The starting design is a nanobody modelled against SecB, a preprotein translocase subunit from Microlunatus phosphovorus. All structures and binding outcomes here come from prediction; none has been measured.

Target sequence: MPLSWEIDENLSANVDDEPTFVIDGEYEVRIFQELEDDGGNRKDIAEVSLNVGALYELPDGETGAGTYEEAEVAAFTHTTARLALYPYVRALVADMTVRLGLPGLLLPTMRVQIAAPAETSD

Starting nanobody: QVQLQESGGGLVQAGGSLRLSCAASGSISELDFVGWYRQAPGKQREFVAISNLGQTVNAGSVKGRFTISRDNAKNTVYLQMNSLEPEDTAVYYCNVFRGRSDYWGQGTQVTVSA

This is the structural model for those sequences.
């Protein structure tokens, strides 16, 4: 009984005057079975909605809104915070699918591309 | 022991909405699994929506139409049912899973007329 899945990810940062930096990850995992003889047809089994968050404490005297530019926030959100949150998404999906009596669904490990730094002349 | 009592069922026309409530006799915490199941005549009971620690799972058949929620201060679990279809006709059961024990309500009938 093979299950297929799709995942949507929406990461956002809550940046305000607090001495903290909050990243929220919204995940939706759609679980389905592909029907055998038609190709393209599927039976929807379940939809798992997950919200996971990470709270980061800022150095003394800094605030999210006063210290960091949008580009810095976005880079941190989609790299460091994303890598920190994803293992919890994997664990939660696996646990929920087993509890529902479905074959446990273990999402794949996250693949990250690391760009080489630009070389300077000299 | 937790005793559960559902309310809010009834007869509604297709396209309509209902909100089911489930009152618990004891405290409900974020660590409890809470859920709604349903059973149509001649069919096996199936899950509708489950929630634990702010996470939710909805059955594919109710995707986008039903929303489970809870108010732990009131020891109450809710199911908001929108865009109801005749296929949603069933007895709906509230469930709380704590430790290794399941607790079930008596069920409430929801009937969706064409």
């Amino acid at each position: 009984m093979p299950l297929s899945w799709e995942i949507d990810e929406n990461l956002s940062a809550n940046v305000d005057d607090e001495p903290t930096f909050v990243i929220d990850g919204e995940y939706e995992v759609r679980i389905f079975q592909e029907l055998e003889d038609d190709g393209g047809n599927r039976k929807d089994i379940a939809e798992v909605s997950l919200n996971v968050g990470a709270l980061y404490e800022l150095p003394d005297g800094e605030t999210g809104a006063g210290t960091y530019e949008e580009a810095e926030v976005a880079a941190f959100t989609h790299t460091t915070a994303r890598l920190a949150l994803y293992p919890y998404v994997r664990a939660l999906v696996a646990d929920m699918t087993v509890r529902l009596g479905l074959p446990g669904l273990l999402l794949p490990t996250m693949r990250v591309q690391i760009a080489a730094p630009a070389e300077t002349s000299d | 022991q937790v005793q559960l009592q559902e309310s809010g069922g009834g007869l509604v026309q297709a396209g309509g909405s209902l909100r089911l409530s489930c009152a618990a006799s004891g405290s409900i915490s974020e660590l409890d699994f809470v859920g709604w199941y349903r059973q149509a005549p001649g069919k096996q009971r199936e899950f509708v929506a489950i929630s634990n620690l702010g996470q939710t799972v909805n059955a594919g058949s109710v995707k986008g139409r039903f929303t489970i929620s809870r108010d732990n201060a009131k020891n109450t679990v809710y199911l908001q049912m929108n865009s109801l279809e005749p296929e949603d006709t069933a007895v709906y059961y509230c469930n709380v899973f704590r430790g290794r024990s399941d607790y079930w309500g008596q069920g409430t009938q929801v009937t969706v007329s064409a």

Residues are numbered sequentially along each chain, not by an antibody scheme. The nanobody's CDR2 region lies along a target strand, where Thr56, Asn58 and framework Gly60 form backbone hydrogen bonds with the target's Ser49, Glu47 and Ile45. The nanobody's Gln55 rests on the target's Leu50 and hydrogen-bonds to the backbone of Asn51, while its Val57 reaches the target's Val48, Met96 and Leu100.

On a target helix, Leu100 meets the nanobody's Phe47 and Ile50, and Arg99 meets its Phe33 and Phe97. The nanobody's Lys63 lies against the target's Glu47, near the like-charged Arg30 and Arg42. Each mutant carries one swap in the nanobody and is compared with the current lead, initially this design.

Is the predicted effect of Phe97 to His, in CDR3, positive, negative or null? Null, so Phe97 stays. Phenylalanine lies against the target's Arg99, whereas histidine hydrogen-bonds to it. The polar contact seems to be worth about as much as the packing it replaces.

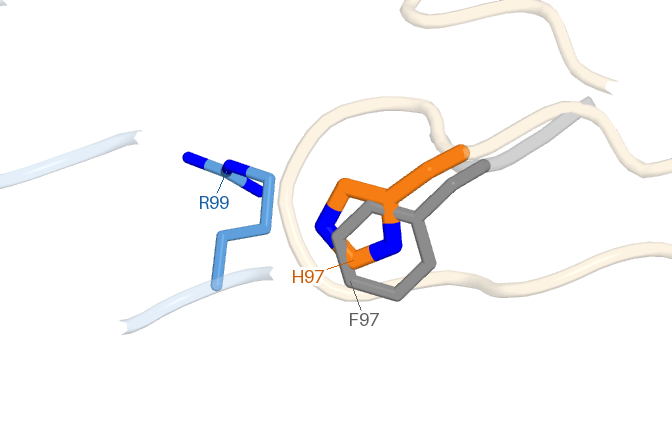
Phe97 to His beside the target's Arg99, with the old side chain gray, the new one orange and target residues blue. Here and below, any dashes link polar atoms that lie close in one sampled model; the description keeps to bonds found in a majority of the models.

Rank Asp102 to Tyr, in CDR3, against the current lead: which is predicted to bind more strongly? The lead does. Aspartate only grazes the target's Arg99, yet with tyrosine the model cannot place the nanobody reliably. The bulky ring may be hard to accommodate, though so faint a contact does not settle the cause.

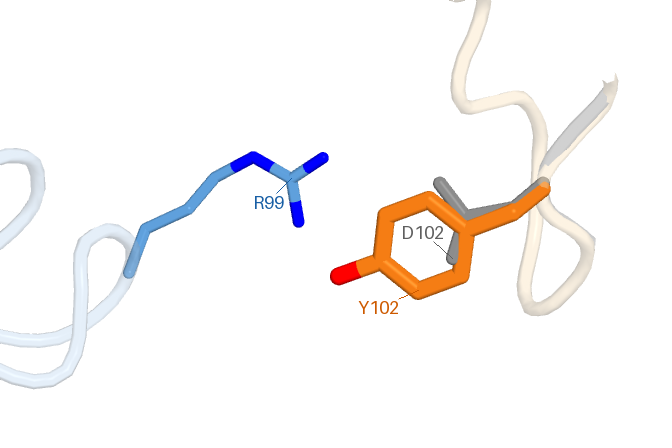
Asp102 to Tyr, laid onto the earlier design's pose, with the target's Arg99.

Predict the direction in which Val57 to Tyr, in CDR2, shifts affinity. Downward; computed affinity drops. Valine fits among the target's Val48, Met96 and Leu100, where strand meets helix, and the mutant finds no dependable binding position. A long, hydroxyl-tipped ring probably suits this compact, greasy space poorly.

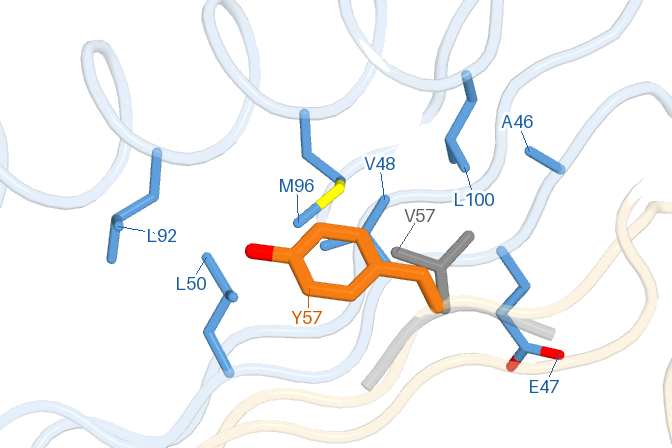
Val57 to Tyr amid target residues including Val48, Met96 and Leu100.

Assume Ala59 to Val were introduced in CDR2. Is binding predicted to drop? Yes. Alanine just brushes the target's Ile45 and Ala46, and with valine the docking becomes uncertain. Position 59 lies between two nanobody residues that bond to the target's backbone, so even a little extra bulk might disturb that pairing.

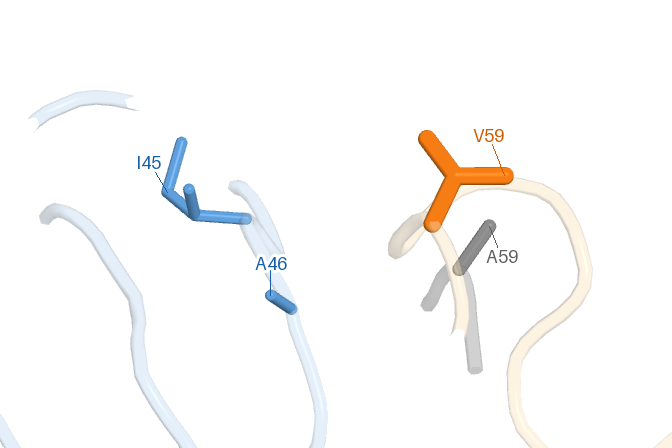
Ala59 to Val next to the target's Ile45 and Ala46.

Is the modelled effect of Ala59 to Trp positive, negative or null? Strongly negative. A large double ring replaces the methyl group near the target's Ile45 and Ala46, and no trustworthy complex emerges. The loss exceeds that with valine, which suggests there is little room here.

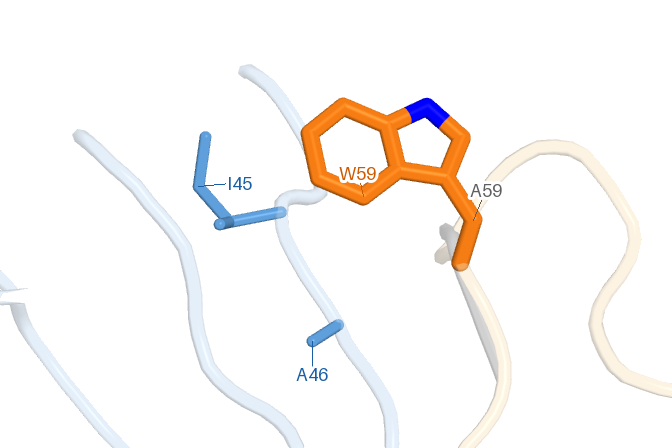
Ala59 to Trp, laid onto the earlier design's pose, with the target's Ile45 and Ala46.

Between Val57 to Asn and the current lead, which should bind more strongly in the model? The lead, by a wide margin. Asparagine is close to valine in size but brings a polar amide to the site lined by the target's Val48, Met96 and Leu100, and the placement becomes unreliable. Taken with tyrosine, this suggests that the position needs to be both compact and nonpolar.

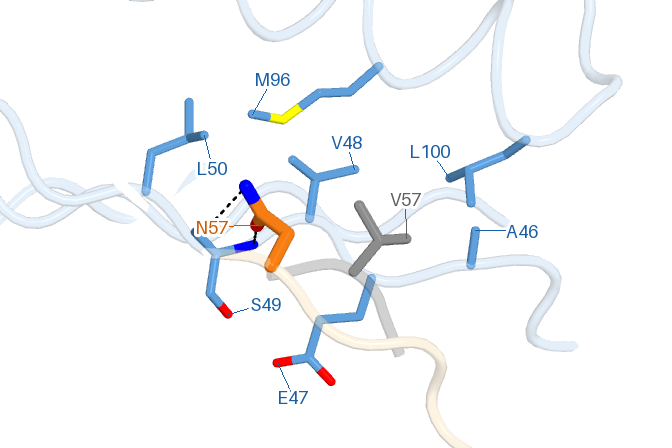
Val57 to Asn with nearby target residues, including Val48, Met96 and Leu100.

Which way is Ile50 to Val, in CDR2, expected to shift affinity? Upward, and this mutant becomes the current lead. Valine is one carbon smaller but still rests on the target's Leu100. Elsewhere, the nanobody's Lys63 leaves the target's Glu47 and forms a salt bridge with Asp44. The smaller side chain may let the nanobody settle differently, although the unchanged local contact does not itself explain the gain.

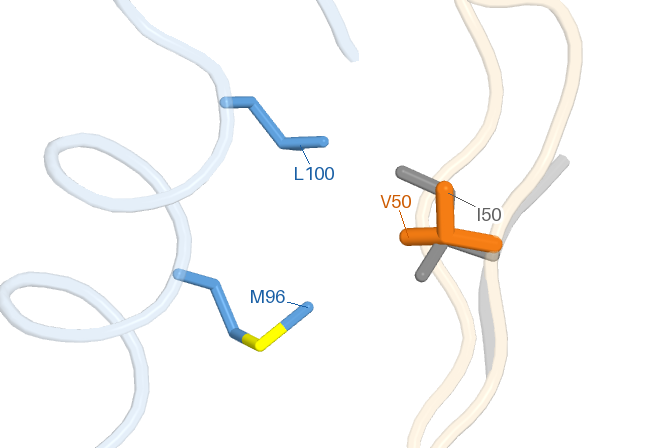
Ile50 to Val beside the target's Met96 and Leu100.

Suppose Gln55 to Met is made in CDR2. Is binding predicted to drop? No, it is predicted to rise, and Met55 joins Val50 in the current lead. By this stage, glutamine lies against the target's Leu50 and Leu92. Methionine keeps both and also reaches Val48 and Met96. Its flexible, nonpolar chain plausibly fills the hydrophobic groove between strand and helix better than an amide can.

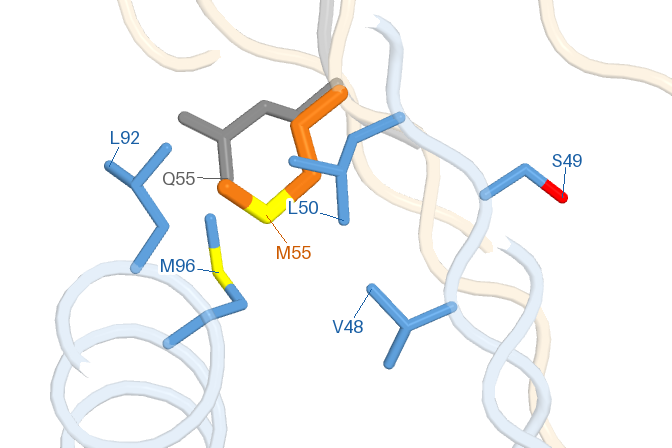
Gln55 to Met among the target's Val48, Ser49, Leu50, Leu92 and Met96.

Does Val50 to Asp have a positive, negative or null effect on computed affinity? Negative, and by a lot. Valine covers the target's Leu100, whereas aspartate leaves the model unsure where the nanobody sits. Burying a charge against leucine is probably costly, and the target's nearby Arg99 does not appear to compensate.

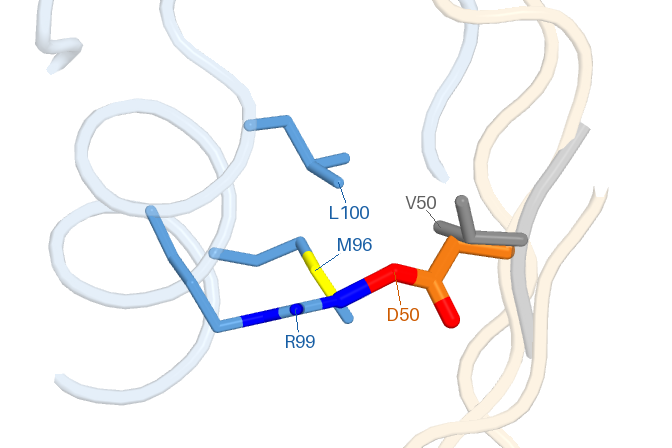
Val50 to Asp near the target's Met96, Arg99 and Leu100.

Rank Met55 to Lys against the current lead: which has the higher predicted affinity? The lead, by far. Lysine still touches the target's Leu50 and Leu92 but loses Val48 and Met96, the very contacts that methionine added. Both side chains are long and flexible, so the likely problem is a charged tip in a greasy groove.

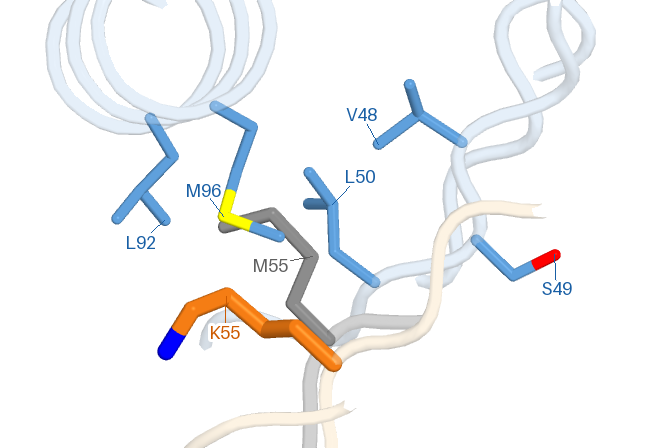
Met55 to Lys with the target's Val48, Ser49, Leu50, Leu92 and Met96.

Predict how Gly54 to Gln, in CDR2, shifts affinity. Upward in the model, so Gln54 enters the current lead alongside Val50 and Met55. Glycine only skims the target's Ser49, Leu50 and Asn51. Glutamine packs against Leu50 and hydrogen-bonds to the backbone of Asn51 through both its own backbone and its side chain, which probably secures this end of the strand pairing. Meanwhile, the nanobody's Phe97 regains contact with the target's Arg99 as Phe33 loses it, and Val57 slips off the target's Met96.

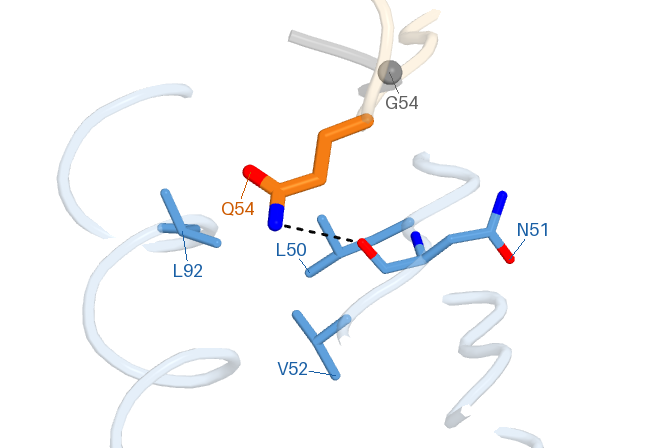
Gly54 to Gln beside the target's Leu50, Asn51, Val52 and Leu92.

If Thr56 to Ser were introduced in CDR2, would binding be predicted to drop? No, it is predicted to stay level, and Thr56 is kept. Both residues bond to the target's Ser49 backbone to backbone. That bond does not involve the side chain, which may be why threonine's methyl group is dispensable.

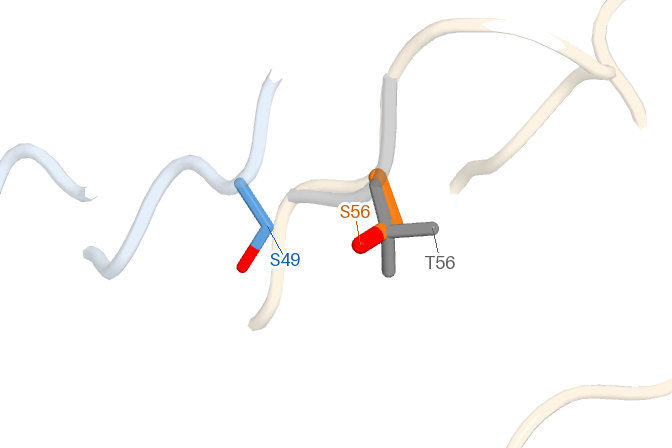
Thr56 to Ser opposite the target's Ser49.

Is the expected effect of Phe97 to Tyr positive, negative or null? Null, leaving the current lead in place. Either ring lies against the target's Arg99, and the added hydroxyl finds no new partner on the target.

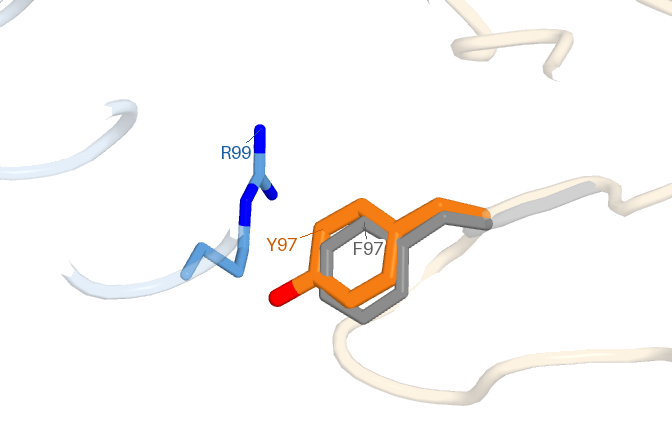
Phe97 to Tyr against the target's Arg99.

Which is predicted to bind more strongly, Asp102 to Ser or the current lead? Neither; they look equivalent, so Asp102 remains. In this background, neither side chain keeps a lasting contact with the target. The charge appears unnecessary, so the earlier loss with tyrosine more likely reflects its ring than the removal of aspartate.

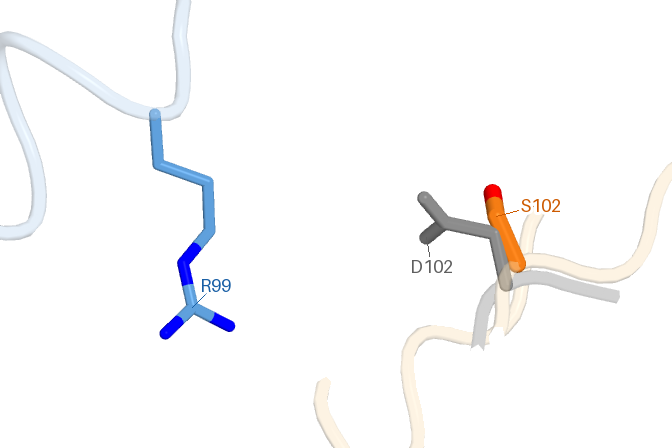
Asp102 to Ser, shown with the target's Arg99.

In which direction does Phe97 to Leu move modelled affinity? In neither, and the current lead stands. Leucine rests on the target's Arg99 as phenylalanine does, so this contact does not seem to require an aromatic ring.

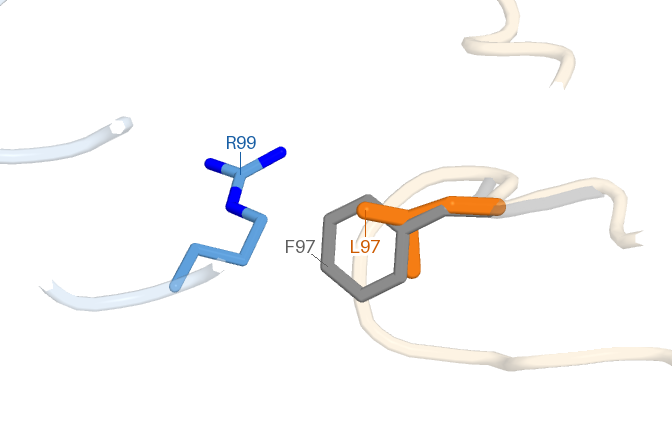
Phe97 to Leu next to the target's Arg99.

Assume Phe97 to Trp were made. Is binding predicted to drop? No, it is expected to hold steady, and Phe97 is retained. Tryptophan keeps the contact with the target's Arg99 and extends to Met96. As this position shows, touching more of the target need not improve a design.

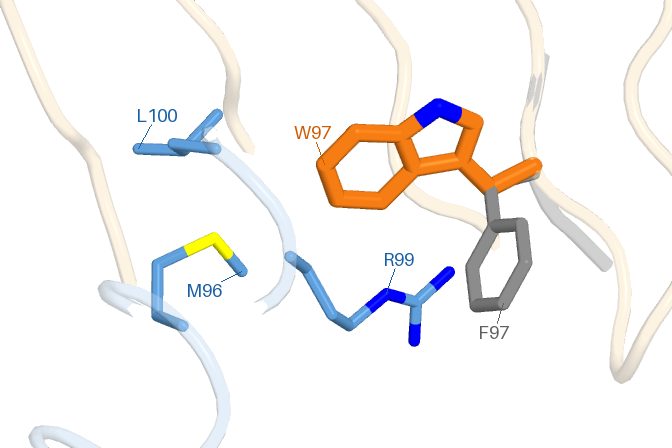
Phe97 to Trp with the target's Met96, Arg99 and Leu100.

The best design overall combines Ile50 to Val, Gly54 to Gln and Gln55 to Met. It is predicted to bind far better than the starting nanobody, and its interface is modelled with confidence.

Final nanobody: QVQLQESGGGLVQAGGSLRLSCAASGSISELDFVGWYRQAPGKQREFVAVSNLQMTVNAGSVKGRFTISRDNAKNTVYLQMNSLEPEDTAVYYCNVFRGRSDYWGQGTQVTVSA

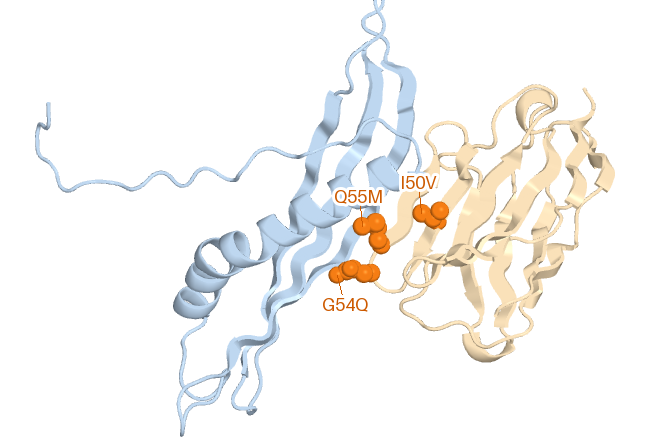
The whole final complex, with the target pale blue, the nanobody pale orange and the side chains that differ from the start as orange spheres.

For this target, the predictions favor a binder that pairs with the strand from Ile45 to Asn51 and covers the hydrophobic surface between that strand and the helix. Nanobody positions 54, 56, 58 and 60 supply the backbone bonds, with glutamine at 54 adding packing and a side-chain bond. Position 55 does best with flexible, nonpolar methionine against the target's Val48, Leu50, Leu92 and Met96. Positions 50 and 57 favor compact, nonpolar valine against the target's Leu100, with 57 also meeting Val48. The nanobody's Phe33 and Phe47, never varied, complete the cover over the target's Met96, Leu100 and Leu102.

The predictions leave more freedom at nanobody position 97, where every side chain tried meets the target's Arg99 about equally well, and they accept serine at 56 or 102. They disfavor aspartate at 50, lysine at 55, asparagine or tyrosine at 57, side chains larger than alanine at 59, and tyrosine at 102.